The target is an ABM domain-containing protein from Debaryomycetaceae.

Target sequence: MGIITQEPPYYMVSFISKFTSDINHEEYSEIAQLMVSLAQKQPGYLGVDSVRDPITTQGITISYWKDKSCILNWKQNIDHQLAQRNGKGKFYSLFQVKIAKVESAYEFNKDA

Starting minibinder sequence: GKKSLSKRAAELIDELEKDFNGEKALKTFIKLIKLFVPSEDVSDEKAEKFFDFLKENPDKPEDAPPEYSYLLFAYQLAVMMAERLKKKQ

Here is the predicted structure of the unmutated complex.
Amino acid sequence: MGIITQEPPYYMVSFISKFTSDINHEEYSEIAQLMVSLAQKQPGYLGVDSVRDPITTQGITISYWKDKSCILNWKQNIDHQLAQRNGKGKFYSLFQVKIAKVESAYEFNKDA
Amino acid sequence: GKKSLSKRAAELIDELEKDFNGEKALKTFIKLIKLFVPSEDVSDEKAEKFFDFLKENPDKPEDAPPEYSYLLFAYQLAVMMAERLKKKQ
């Protein structure tokens, strides 16, 4: 889990998904790893938190961005990849994207 | 059988690198783009214009006009995928 060091305000994108029952895990993993690598290189990228329940396959990925314009460029690219890779539900039976402004934040880290 | 996406991309990248200005280069480039972008979202004409831009601007592909941003993203993904495969070998 990454810790965001930049002070608010900044933006976050929530991507909530669930795998289709017949997903090809190797194909998914291949493209997903590269998408993470490309996200890290995008202008305004601040970090990402991601988890996936191995039983329900529900996943939550939250990415963090400096401003809204950085998100719009990234979203355009993601929309094209989702259309190509998840056409007819190849990977996800459902997904949701939410964009939010982070107005305030605080944290605790016992070992910091 | 069915080749992995990374192998398909690497083969097309290798073909492009052998003859980037050759007669078959555009056809190979269009195949590569369509691995990562739905065919209905990119005409061959648009792909050709983007390819011409890349040939004319090899050091600054990020300067592509905004309407090509998703093609640049697809191309970068393909290159990274091919490079990752080479390092695993």

Nothing here is measured; every structure and outcome is a prediction.

Trial 1 begins at binder L77 in helix 4, whose contacts are unknown because the starting design has no reliable placement on the target. In what direction, if any, would L77->F move binding?

Prediction: Upward. F77 rests against target L34, M35, L38 and Q81, a mostly hydrophobic patch that the larger ring probably fills better. This design becomes the current lead.

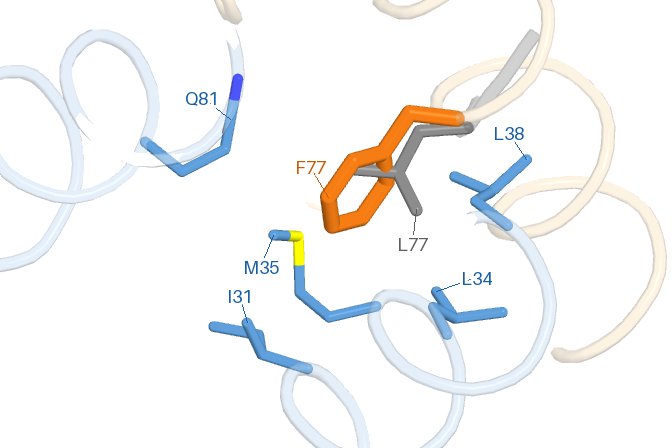
L77->F, with the old side chain gray, the new one orange, and target I31, L34, M35, L38 and Q81 blue. Throughout, dashed lines are the polar contacts of just the one model drawn; the text goes by what most predictions agree on, which may be fewer bonds.

In trial 2, binder A9 in helix 1 has no lasting target contact, while S69 in helix 4 grazes target N73. Do A9->T and S69->Q leave binding intact?

Prediction: Yes, and they improve it greatly. Neither new residue touches the target consistently, so contacts don't explain the gain. Both substitutions carry forward.

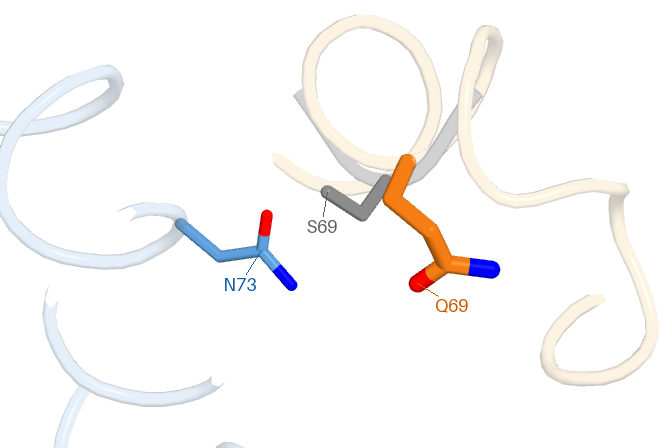
S69->Q beside target N73.

Trial 3 stays on helix 4, where binder Y70 meets target Q76 and H80, and binder F73 meets target M35, L38, Q42, W74 and N77. Do Y70->F and F73->L improve or worsen binding?

Prediction: They worsen it sharply, and are dropped. F70 keeps both partners, but L73 reaches only target L38, Q42 and N73, while binder M80 picks up target S37. Losing the ring at 73 is a plausible cause, though the missing hydroxyl at 70 could also matter.

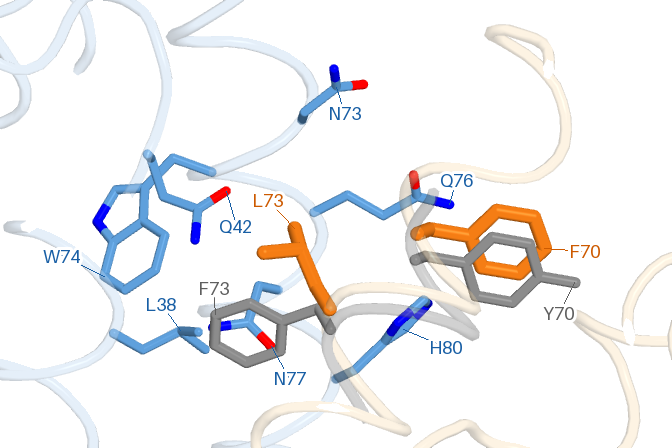
F73->L and Y70->F with target L38, Q42, N73, W74, Q76, N77 and H80.

Trial 4 pairs binder Y70, against target Q76 and H80, with K88, which brushes target E30 from the end of helix 4. Would you expect Y70->L and K88->R to destabilise the complex?

Prediction: Yes, the complex is likely much less stable. No dependable binding arrangement emerges, perhaps because leucine cannot replace the flat tyrosine ring, though neither substitution is tested alone. The current lead stands.

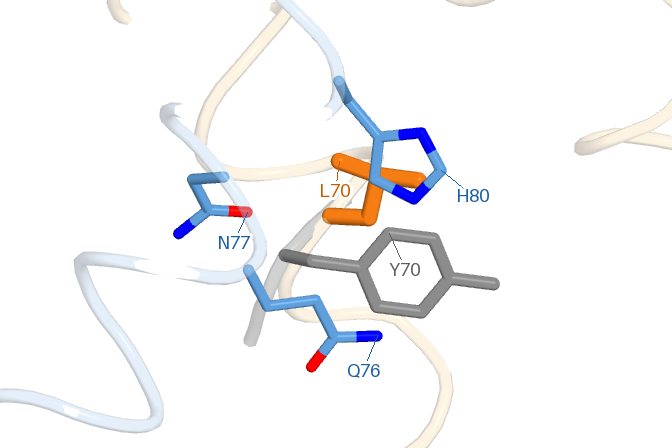
Y70->L with target Q76, N77 and H80.

In trial 5, binder F36 in helix 2 makes a backbone hydrogen bond to target Q81, and the binder's own Q76, in helix 4, skims target L38 and Q42. Would F36->Y and Q76->D loosen the binder's hold?

Prediction: Yes, considerably, so neither stays. Y36 keeps the bond and adds packing against target Q81, while D76 lightly touches target L38 and K41. A charge beside that leucine may be costly, but the two effects cannot be separated.

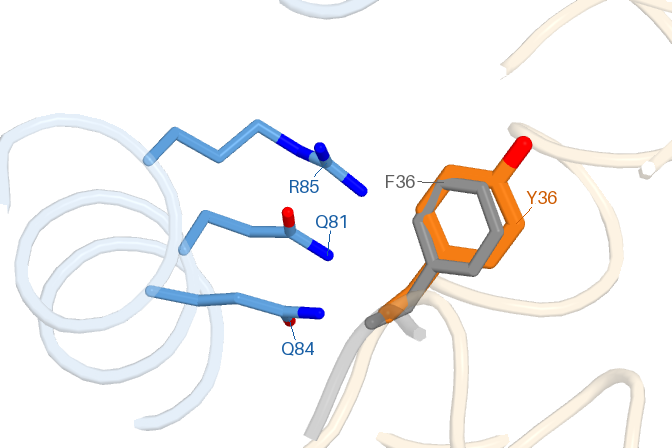
F36->Y with target Q81, Q84 and R85.

Trial 6 changes only binder Q76, at the fringe of target L38 and Q42. Which way, if any, would Q76->F move binding?

Prediction: Steeply downward. The ring merely grazes target L38, so it probably adds bulk without useful packing. Glutamine stays.

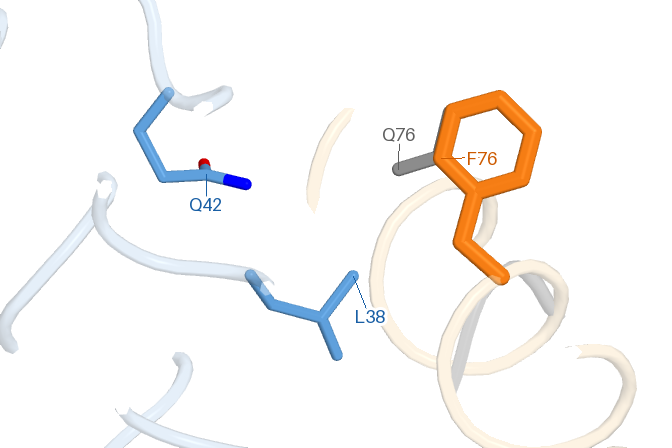
Binder Q76->F with target L38 and Q42.

In trial 7, binder L5 in helix 1 leans on target R85, and binder P38, in a loop, sits against target H80 and Q84. Do L5->M and P38->E leave binding intact?

Prediction: No, they impair it badly, and are discarded. The binder can no longer be placed reliably. Proline restricts the backbone, so losing it may unsettle the loop, although M5 could contribute.

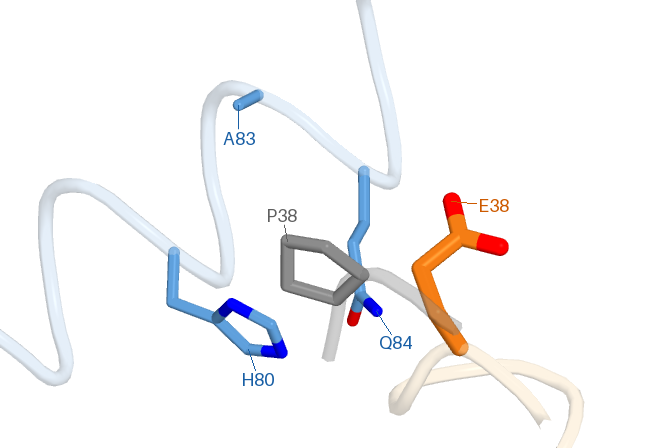
P38->E with target H80, A83 and Q84.

Trial 8 turns to binder D52 in helix 3, which has no regular partner on the target. Can you tell whether D52->N improves or worsens binding?

Prediction: It improves it, and joins the current lead. N52 has no regular partner either, so any benefit from removing the negative charge is presumably indirect.

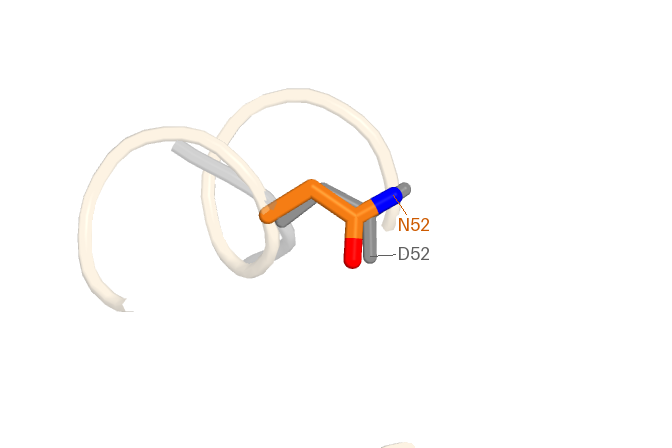
D52->N, with no target residue close enough to draw.

Trial 9 concerns binder K7 in helix 1, also without a persistent target contact. Would you expect K7->E to destabilise the complex?

Prediction: Yes, likely by a lot, so lysine stays. E7 forms no lasting contact that would explain this. Reversing the charge might disturb the binder's own electrostatics.

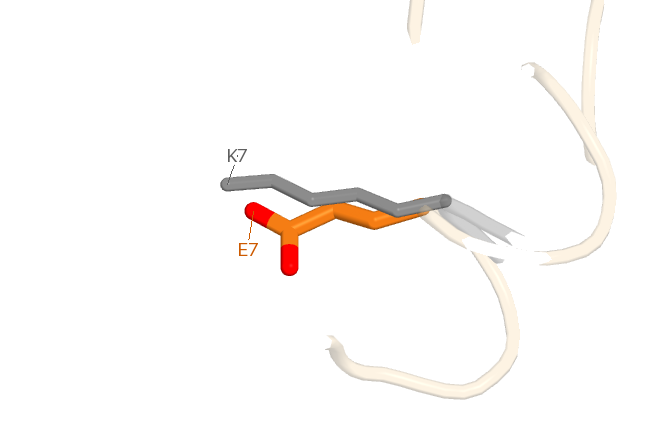
K7->E, with no target residue near enough to show.

Trial 10 revisits binder P38, the loop residue against target H80 and Q84. Would P38->V loosen the hold?

Prediction: Yes, markedly, leaving no well-defined binding arrangement. With this substitution isolated, proline's ring and backbone restraint look important, and it remains in place.

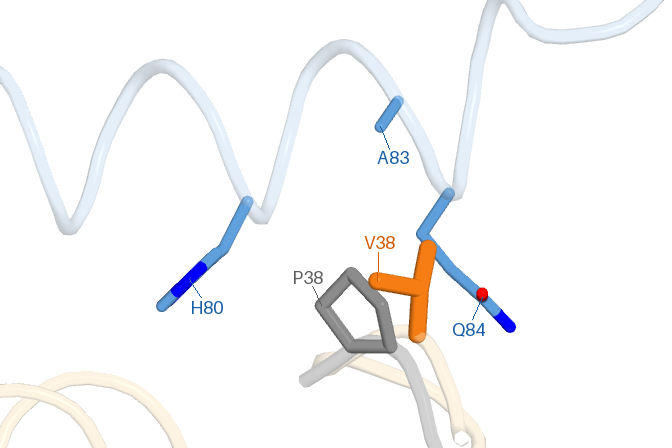
P38->V with target H80, A83 and Q84.

In trial 11, binder T28 in helix 2 has no sustained contact with the target. In what direction, if any, would T28->D move binding?

Prediction: No direction; it stays about where it was. D28 also lacks a steady partner, and the site seems to tolerate a charge. The current lead keeps threonine.

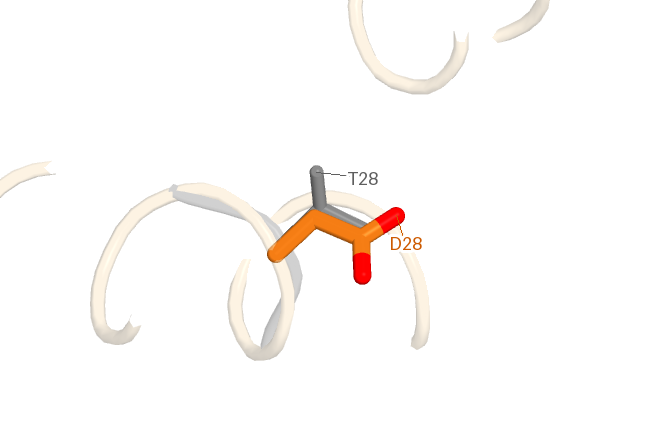
T28->D, with no target residue within drawing range.

Trial 12 returns to binder F77, nestled against target L34, M35, L38 and Q81. Does F77->M leave binding intact?

Prediction: No, it impairs it severely, and F77 stays. M77 touches the same four residues, but other contacts shift. Binder L5, P38 and Y70 lose target R85, H80 and Q76, respectively, while binder L35, P38 and F73 gain target Q84, A83 and Q81. A flexible methionine may seat the binder less well than a rigid ring.

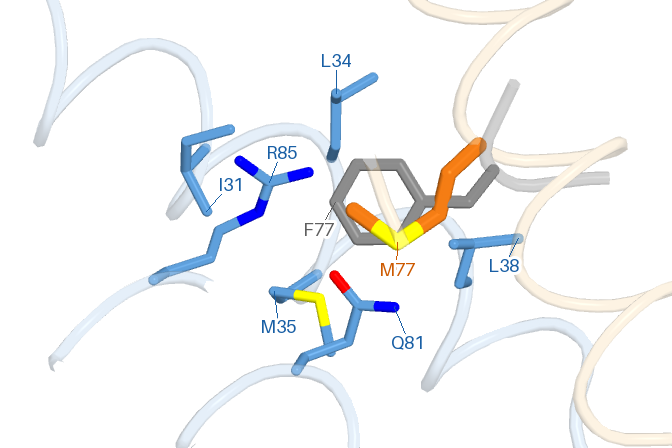
F77->M with target I31, L34, M35, L38, Q81 and R85.

In trial 13, binder S6 in helix 1 just reaches target E30, and binder K34 in helix 2 makes a backbone hydrogen bond to target Q84. Do S6->Y and K34->T improve or worsen binding?

Prediction: They worsen it substantially, and the pair is set aside. Y6 presses against target E30, and T34 keeps the bond. Packing on target H80 passes from binder D41 to V37, and binder F73 trades target Q42 for Q81. The bulky tyrosine may nudge the interface, though its effect is not isolated.

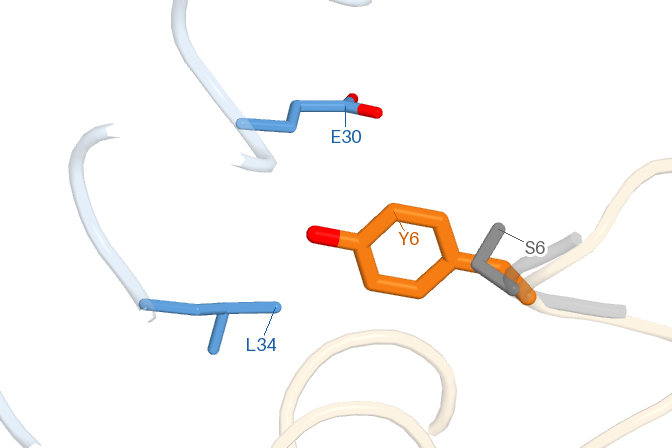
S6->Y with target E30 and L34.

Trial 14 changes two binder neighbours of target R85: L5 lies against it, and L35 in helix 2 makes a backbone hydrogen bond to it. Would you expect L5->I and L35->Y to destabilise the complex?

Prediction: Yes, it is likely far less stable, so both leucines remain. The binder's placement becomes uncertain. Either new shape might disrupt the fit around target R85.

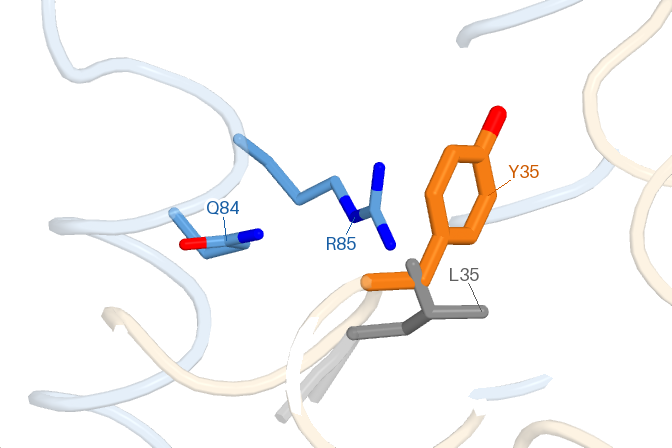
L35->Y with target Q84 and R85.

Trial 15 combines binder K34, backbone-bonded to target Q84, with K46 in helix 3, which lacks a stable target contact. Would K34->T and K46->D loosen the hold?

Prediction: No, they tighten it, and both enter the current lead. T34 retains the bond, and D46 finds no steady partner. Binder V37 again replaces D41 in packing against target H80, while binder Q69 now lies against target N73 and hydrogen-bonds to target Q76. These contacts may explain the gain, but neither substitution can claim it alone.

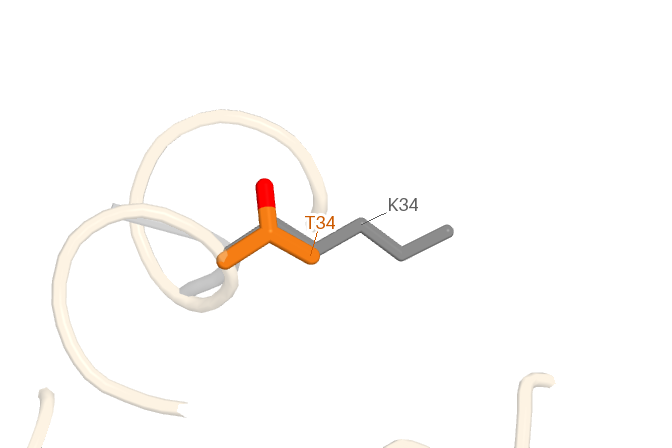
K34->T, with no target residue close enough to draw.

In trial 16, binder Q69 touches target N73 and hydrogen-bonds to target Q76 and N77. Which way, if any, would Q69->F move binding?

Prediction: Far downward, with no trustworthy placement left. The phenylalanine side chain cannot form those hydrogen bonds and probably suits this polar patch poorly. Glutamine is retained.

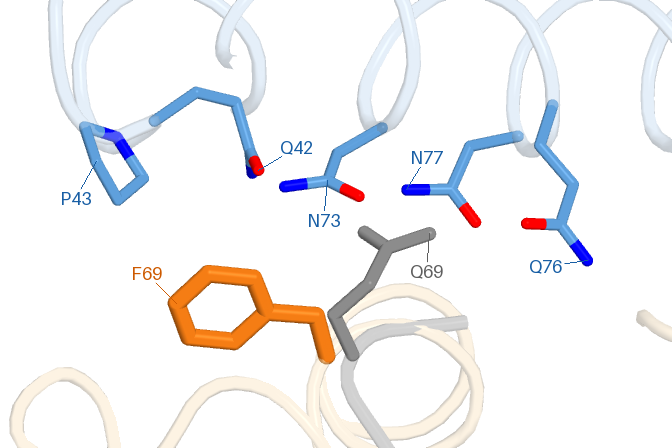
Q69->F with target Q42, P43, N73, Q76 and N77.

The best design overall comes from trial 15 and carries A9->T, K34->T, K46->D, D52->N, S69->Q and L77->F. It has a confidently modelled interface and is predicted to bind far better than the start.

Final sequence: GKKSLSKRTAELIDELEKDFNGEKALKTFIKLITLFVPSEDVSDEDAEKFFNFLKENPDKPEDAPPEYQYLLFAYQFAVMMAERLKKKQ

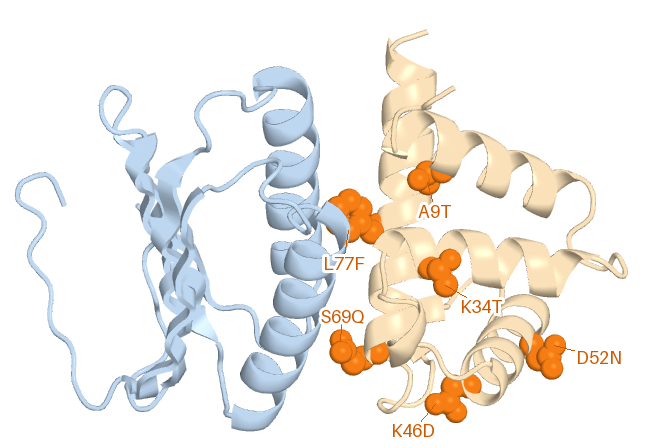
The final complex, with the target pale blue, the binder pale orange, and side chains that differ from the start as orange spheres.

So what does this target want? The predictions favor phenylalanines at binder 73 and 77, covering the hydrophobic patch of target I31, L34, M35, L38 and W74, with binder M80 and M81 alongside. Polar partners flank that core: binder Q69 hydrogen-bonds to target Q76 and N77, and binder R84 to target Q33 and the E30 backbone.

Around target H80, the favored design keeps an aromatic Y70, a rigid P38, a nonpolar V37 and a hydrogen-bonding D41. Binder residues 34 to 36 make backbone hydrogen bonds to target Q84, R85 and Q81, and binder L5 rests on target R85.

The predictions argue against leucine or methionine at binder 77, phenylalanine at 69 or 76, and replacing P38. They also disfavor glutamate at binder 7, a reminder that charge can matter even without a direct contact.